# Side-chain changes in a nanobody directed at a bacterial response regulator

The target is a bacterial response regulator, or one domain of it: MAESPHVLIVDDSARMVALLKRWLERADFRVTGVTTIQEAFAFLDNHVTDWVITDVMLPTGDGMDILERARVQQPGAKVVVMTAFGSQATRQRALSLGAYAFLSKPFSSQALLAILTRSADAADSS

The starting nanobody, numbered sequentially along its chain, is: QVQLVESGGGLVQVGGSLRLSCVVSGSIRNIIAMGWYRQAPGKRREMVADILGDTDTNYAGSVKGRFTISRDNAKKTSYLQMNNVKPEDTGVYYCRLARGRNYWGQGTQVTVSS

This is the structural model for those sequences.
């Protein structure tokens, strides 16, 4: 039987992690939230996830490194990059590294859920 | 167990109209998105329309202005109103329901004849 998809959330703000977790669990996603790059790396090395949602700017490191780690360790996972400080260059770099989508903060629950539910790959999970 | 049953497909003349329905059976709450996809002979399955929540609709460019998606949450049903159909609208139409997991119907044939 297929389980609900899993999402790893990486953001240094515990409040942001809690908010995103609430939104996604209400939508029948399984969610793990972490606040440091070290926790994110540990998760990616030891557990399977379908989605990664990571902030670029982390006090403990660069979220682009999380994107790169996920692409190597879990190539089937889709990575969404978010940031309050996004530039066109930052967006282009994330996409060139294989990010599935880029979100500028602030964003609504509808914007996030649209990415996770409207993707062509999610639609093809037959 | 969640099941999706499409109905309303069939033969329709070019320029005509057809309404597809998709009824969701089973115990499911907080449906995030409902949508319609189609597959023409020799082509990949493509998105036709979806609706996120009650009002956030999205359409393929080839059907915009001609097709309308709607949903009735009390009946757990989505509708695709197809107006001014063209030969390229021919295909098998699949209902999709999204709530974390994706759920798919078995499809209903739509054939547009001149």
């Amino acid at each position: 039987m297929a389980e609900s998809p899993h999402v790893l959330i990486v953001d240094d703000s515990a409040r942001m992690v809690a908010l995103l977790k609430r939104w996604l669990e209400r939508a029948d996603f399984r969610v793990t939230g972490v606040t440091t790059i070290q926790e994110a790396f540990a998760f990616l090395d030891n557990h399977v996830t379908d989605w990664v949602i990571t902030d670029v700017m982390l006090p403990t490191g660069d979220g682009m490194d999380i994107l790169e780690r996920a692409r190597v360790q879990q190539p089937g996972a889709k990575v969404v990059v978010m940031t309050a400080f996004g530039s066109q260059a930052t967006r282009q770099r994330a996409l060139s590294l294989g990010a599935y989508a880029f979100l500028s903060k602030p964003f609504s629950s509808q914007a996030l859920l649209a990415i996770l539910t409207r993707s062509a790959d999610a639609a093809d999970s037959s | 167990q969640v099941q999706l049953v499409e109905s309303g497909g069939g033969l329709v003349q070019v320029g005509g109209s057809l309404r597809l329905s998709c009824v969701v059976s089973g115990s499911i709450r907080n449906i995030i998105a409902m949508g319609w996809y189609r597959q023409a002979p020799g082509k990949r399955r493509e998105m036709v329309a979806d609706i996120l929540g009650d009002t956030d609709t999205n359409y393929a460019g080839s059907v915009k202005g001609r097709f309308t998606i709607s949903r009735d949450n009390a009946k757990k049903t989505s509708y695709l109103q197809m107006n001014n159909v063209k030969p390229e609208d021919t295909g098998v139409y699949y209902c999709r329901l999204a709530r974390g997991r994706n759920y798919w119907g078995q499809g209903t044939q739509v054939t547009v004849s001149s």

All structures and outcomes here are computed, with each verdict resting on a predicted interface score rather than an experiment.

## 1. Positions 58, 99, 100 and 101

The starting design, the first template, receives N to D at position 58, R to Y at 99, G to N at 100 and R to H at 101. The variant underperforms severely in silico.

No reliable pose emerges. In the template, three of these residues link CDR3 to the target: R99 forms a salt bridge with D28, G100 makes a backbone hydrogen bond with A27, and R101 reaches A2 and E3. Disturbing them together plausibly loosens the loop.

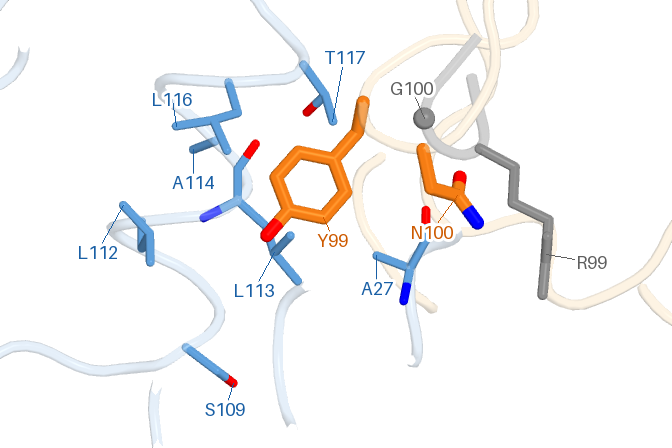
R to Y at 99 and G to N at 100, overlaid on the template's pose near target A27, L113 and T117, with old side chains gray, new ones orange and target residues blue. Here and below, any dashes link polar atoms that lie close in one sampled model; a bond that most other predictions lack is treated as absent in the text.

## 2. Positions 30, 96, 99 and 100

This variant carries N to Q at position 30, R to S at 96, R to Y at 99 and G to S at 100. It is far inferior by the score.

The model again cannot place the binder confidently. Serine is probably too short to reproduce the hydrogen bond from R96 to the target's T117 backbone, although the repeated changes at 99 and 100 are equally suspect.

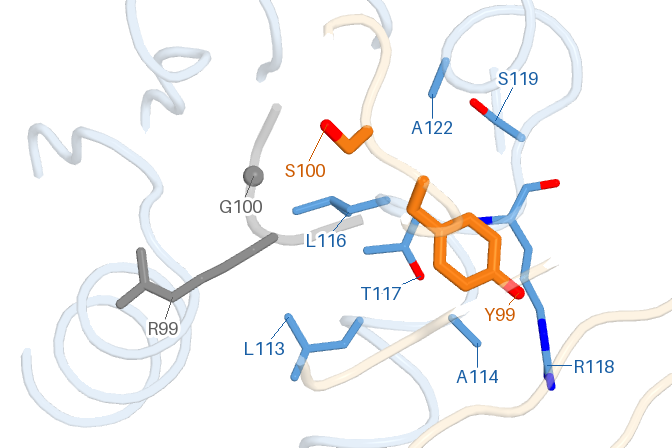
R to Y at 99 and G to S at 100, overlaid on the template's pose near target L113, T117 and R118.

## 3. Positions 52 and 99

With L to I at position 52 and R to G at 99, the variant outperforms the template in silico and replaces it.

In CDR2, L52 rests against the target's Q110 and A114. Isoleucine, which branches closer to the backbone, also reaches L113 and R118. G99 gives up the salt bridge to target D28, so that pairing is evidently dispensable. Meanwhile, the binder's R101 backbone gains a hydrogen bond to D28, and its N30 gains one to target R26.

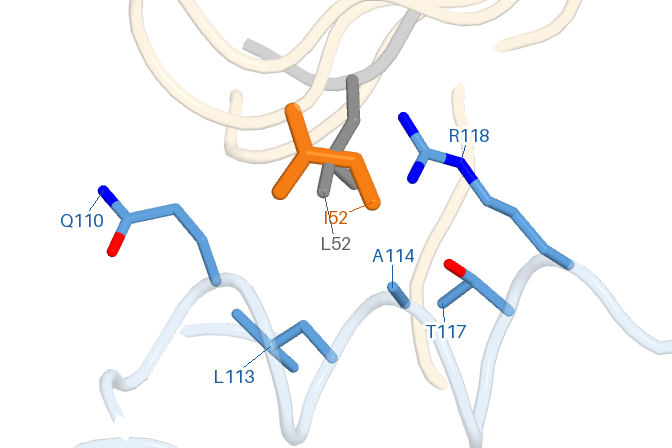
L to I at 52, with target Q110, L113, A114 and R118.

## 4. Positions 29, 30, 32 and 102

The changes are R to H at position 29, N to E at 30, I to V at 32 and N to T at 102. The result is superior by the score and becomes the template.

CDR1 engages more fully. R29 has no lasting contact, whereas H29 lies against target D28 and hydrogen-bonds to it. E30 complements the positive charge of target R26 with a salt bridge and also bonds to it backbone to backbone. V32 keeps target A27 and L113 and adds T117, although the binder's I52 loses L113. Position 102 stays outside the interface, which points to CDR1 collectively as the likely source of the gain.

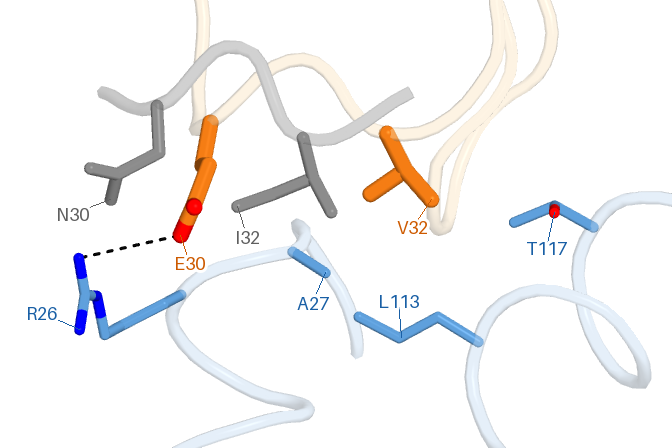
I to V at 32 and N to E at 30, with target R26, A27, L113 and T117.

## 5. Positions 29, 54, 55 and 99

Next come H to Y at position 29, D to E at 54, T to D at 55 and G to M at 99. This variant outperforms the template in silico, and all four changes are carried forward.

Y29 trades histidine's hydrogen bond for broader packing across target R26, A27 and D28. M99 lies against D28, where glycine only grazes nearby residues. The binder's V32 loses target A27, and positions 54 and 55 make no persistent contact before or after. Better coverage of the surface around D28 may explain the gain.

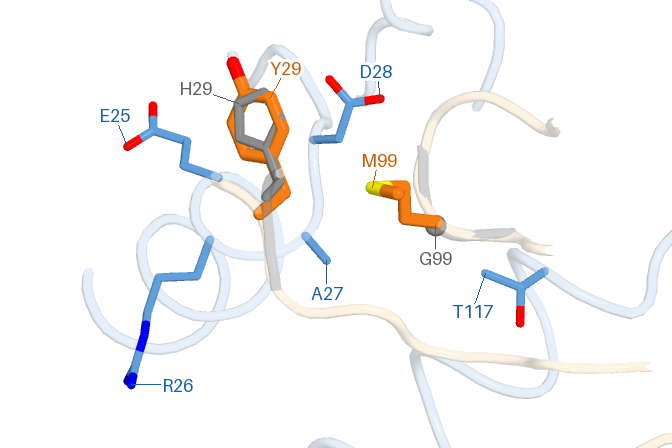
H to Y at 29 and G to M at 99, with target R26, A27 and D28.

## 6. Positions 32, 51, 52 and 101

The variant combines V to M at position 32, I to M at 51, I to T at 52 and R to K at 101. By the score, it is greatly inferior.

No dependable pose results. The template's R101 contacts target A2, E3, S4 and D28 through hydrogen bonds, packing and a salt bridge. Lysine keeps the charge but lacks the branched guanidinium group that can serve several partners. Altered packing at 32 and 52 may also contribute.

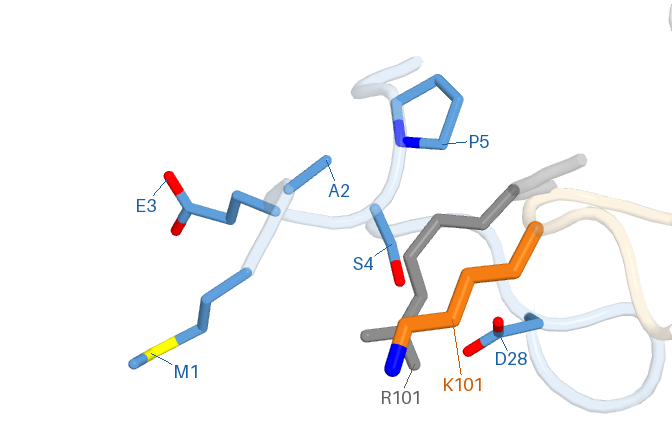
R to K at 101, with target A2, E3, S4 and D28.

## 7. Positions 52 and 99

Here the changes are I to Y at position 52 and M to F at 99, and the variant underperforms heavily in silico.

The binder's placement becomes uncertain. A rigid ring may fit poorly where I52 meets the target helix at A114, or where flexible M99 meets target D28. The two effects cannot be separated.

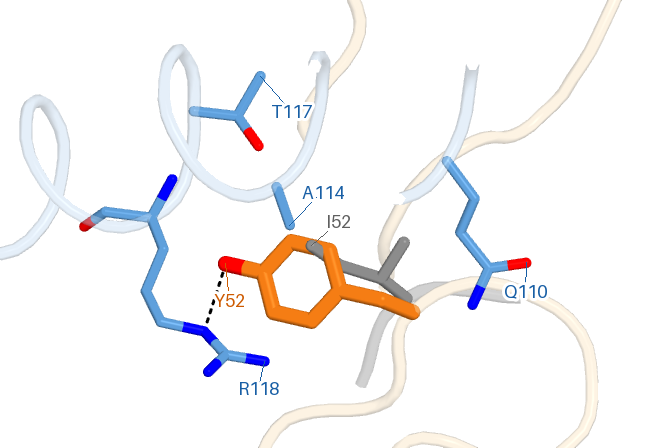
I to Y at 52, with target Q110, A114 and R118.

## 8. Positions 57 and 103

T to K at position 57 and Y to W at 103 give a variant that is far inferior by the score.

Both sites are peripheral: K57 loses threonine's faint contact with target R118, and W103 only brushes target D28, as tyrosine does. Yet the pose shifts. The binder's Y29 leaves target A27 and D28, while its V32 and M99 move onto A27. The local contacts do not explain this shift.

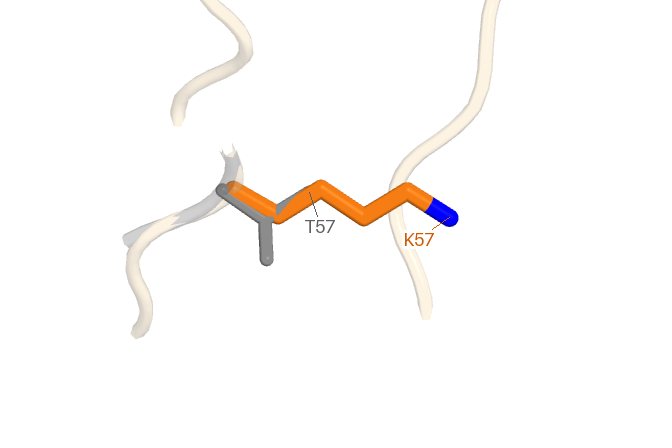
T to K at 57, with the template overlaid on the new pose and no target residue close enough to draw.

## 9. Positions 29, 30, 100 and 101

The template receives Y to H at position 29, E to I at 30, G to N at 100 and R to Y at 101. In silico, the variant underperforms by a wide margin.

It has no trustworthy pose. Histidine at 29 is tolerated in variant 4, making the other changes likelier causes. Tyrosine cannot replace the salt bridge from R101 to target D28, and asparagine may strain a backbone conformation that glycine adopts easily.

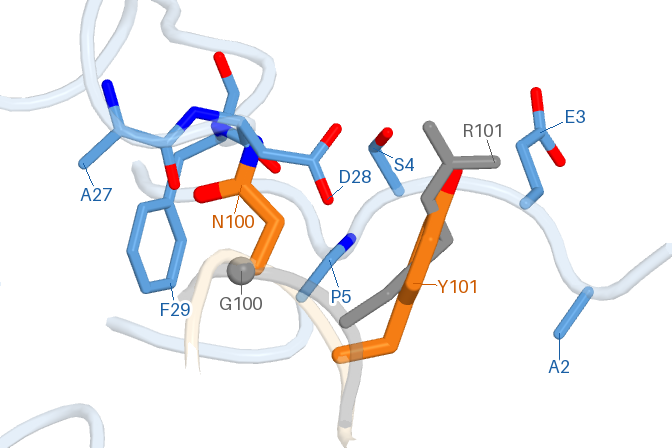
R to Y at 101 and G to N at 100, overlaid on the template's pose near target E3, S4, A27 and D28.

## 10. Positions 30, 50, 52 and 100

This variant has E to Y at position 30, D to I at 50, I to D at 52 and G to N at 100. It proves markedly inferior by the score.

No pose is predicted with confidence. The CDR2 changes invert the local chemistry, removing the charge that pairs D50 with target R118 and putting a charge where I52 covers the nonpolar target A114. Both are plausible liabilities, alongside the loss of G100.

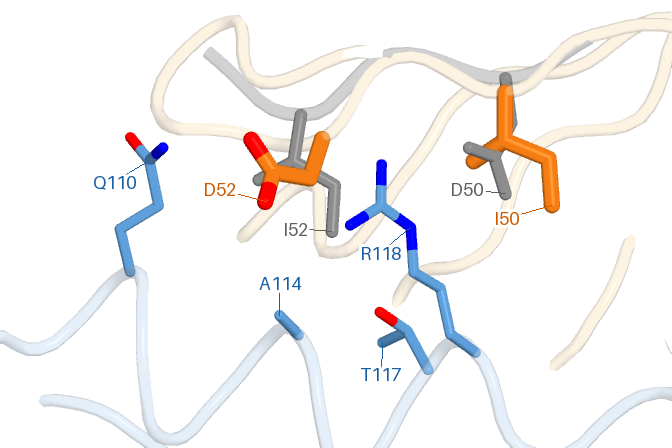
I to D at 52 and D to I at 50, overlaid on the template's pose near target A114 and R118.

## 11. Positions 30 and 102

With E to N at position 30 and T to S at 102, the variant underperforms sharply in silico.

N30 still touches target R26 and hydrogen-bonds to its backbone, but the backbone-to-backbone bond of E30 is gone. The binder's Y29 loses all three of its packing partners, and new contacts from Y37 to target A122 and M99 to target A27 apparently do not compensate. Since position 102 remains unengaged, E30 may help position CDR1.

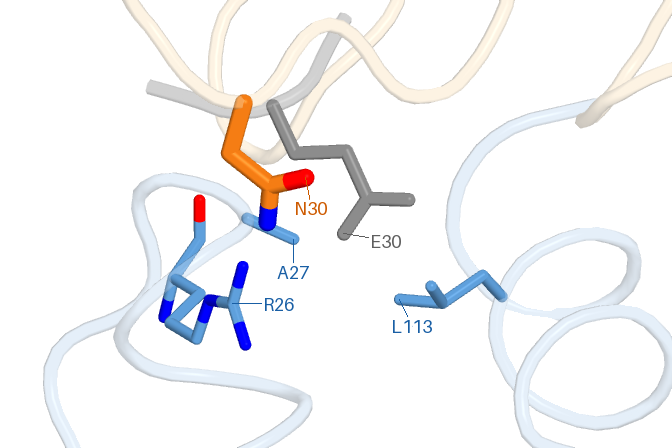
E to N at 30, with target R26, A27 and L113.

## 12. Positions 29 and 100

The changes are Y to A at position 29 and G to I at 100. The score marks this variant as much inferior.

The model settles on no clear pose. Alanine removes the ring spanning target R26 to D28, while bulky isoleucine may hinder the close backbone approach of G100 to target A27.

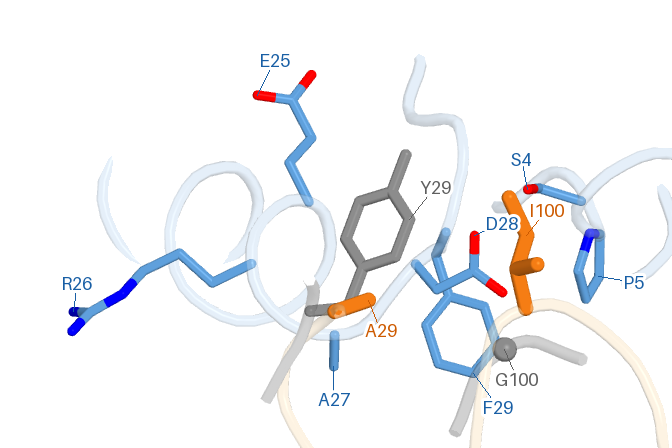
G to I at 100 and Y to A at 29, overlaid on the template's pose near target R26, A27 and D28.

## 13. Positions 29, 50, 96 and 100

This variant brings together Y to F at position 29, D to W at 50, R to E at 96 and G to D at 100. It underperforms drastically in silico.

Its pose is unresolved. Phenylalanine keeps the ring, but tryptophan cannot form the salt bridge to target R118, and glutamate cannot donate the hydrogen bond to the target's T117 backbone. Aspartate at 100 may also be repelled by target D28.

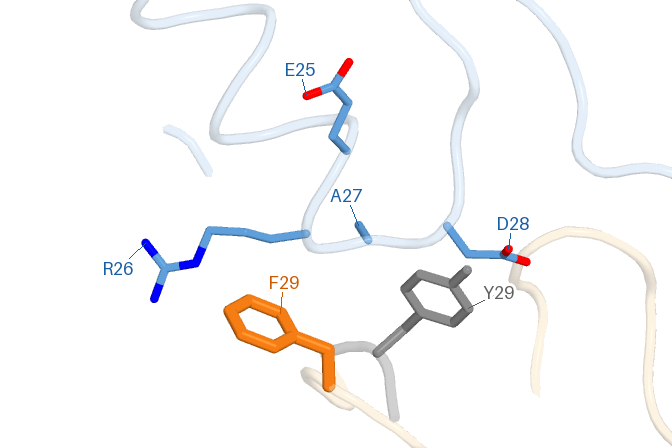
Y to F at 29, overlaid on the template's pose near target R26, A27 and D28.

## 14. Positions 30, 50, 55 and 56

The changes are E to W at position 30, D to E at 50, D to L at 55 and D to N at 56. The outcome is far inferior by the score.

Confidence in the pose is lost. In the template, D50 and D56 both form salt bridges with target R118. Lengthening one and neutralizing the other could disrupt that arrangement, though tryptophan's bulk beside target R26 may matter too.

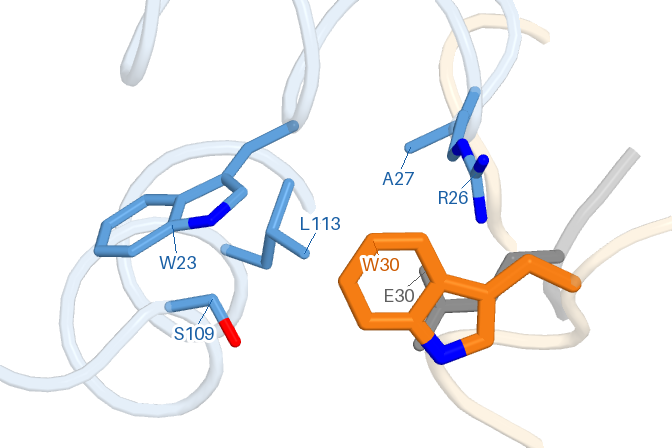
E to W at 30, with target W23, R26 and A27.

## 15. Positions 30, 32, 51 and 53

With E to P at position 30, V to F at 32, I to T at 51 and G to D at 53, the variant strongly underperforms in silico.

No convincing pose appears. Proline constrains the backbone and lacks an amide hydrogen, which could break the bond to target R26. Phenylalanine may crowd target L113 and T117, where valine fits. Positions 51 and 53 have only marginal contacts in the template.

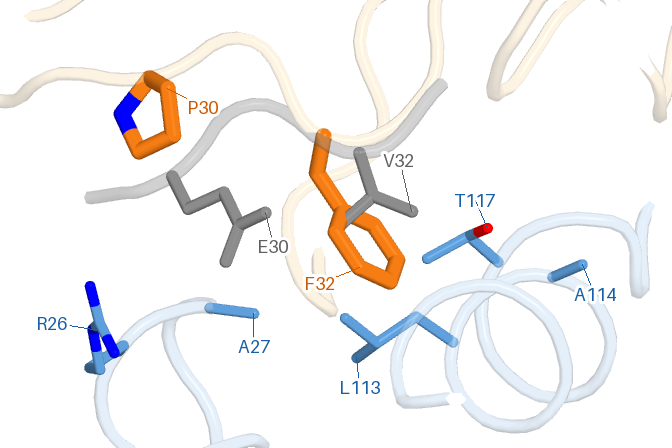
V to F at 32 and E to P at 30, overlaid on the template's pose near target R26, L113 and T117.

## 16. Positions 33 and 52

A to Y at position 33 and I to L at 52 leave the variant greatly inferior by the score.

Y33 presses against target T117 and R118, where alanine only grazes T117. L52 keeps target Q110 and A114 but loses R118. Elsewhere in the binder, Y29 leaves target A27 and D28, and E30 loses its backbone bond to target R26. The added ring may gain local contact at the cost of displacing CDR1, although leucine could share responsibility.

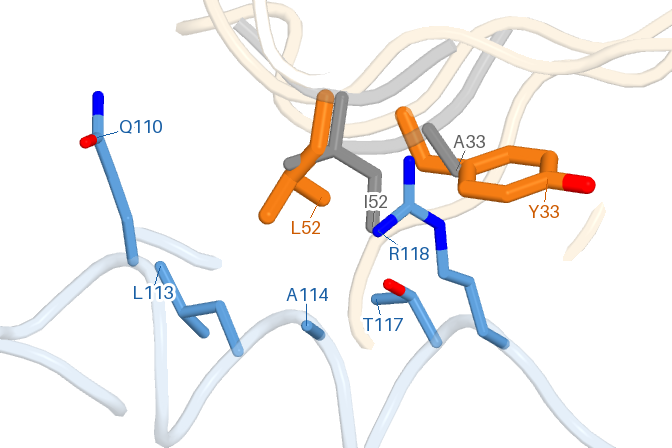
I to L at 52 and A to Y at 33, with target Q110, A114, T117 and R118.

## What the predictions favor

The best design is variant 5, which accumulates the changes of variants 3 to 5. It is far superior to the start by the score and has a confidently predicted interface.

Its sequence is: QVQLVESGGGLVQVGGSLRLSCVVSGSIYEIVAMGWYRQAPGKRREMVADIIGEDDTNYAGSVKGRFTISRDNAKKTSYLQMNNVKPEDTGVYYCRLAMGRTYWGQGTQVTVSS

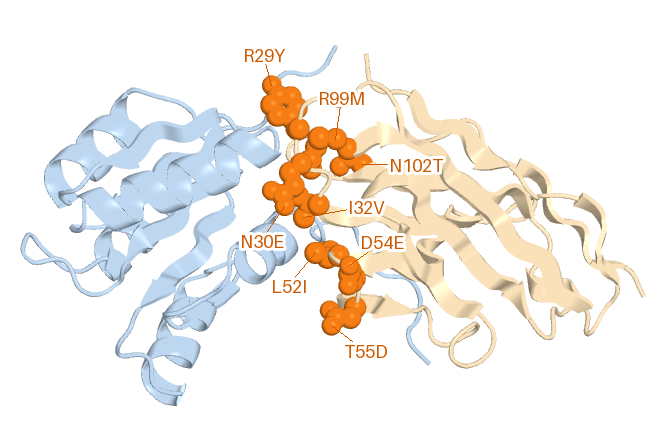
The final complex, with the target pale blue, the binder pale orange and side chains differing from the start as orange spheres.

The predictions favor a binder that grips two parts of the target. Around target R26 to D28, they favor a broad ring at binder position 29, glutamate at 30 and a flexible methionine at 99. G100 supplies a backbone bond to target A27, and R101 links target D28 to the N-terminal residues.

Along the target's stretch from Q110 to R118, they favor compact, branched hydrophobic residues, V32 and I52. The binder's A98 and R96 meet target T117, while its D50 and D56 pair with target R118.

Changes to avoid include replacing G100, removing the charged or hydrogen-bonding groups at 50, 56, 96 and 101, and adding rings at 32, 33, 52 or 99. Even peripheral changes can dislodge Y29. Because every variant carries several changes, these preferences remain inferences from combinations.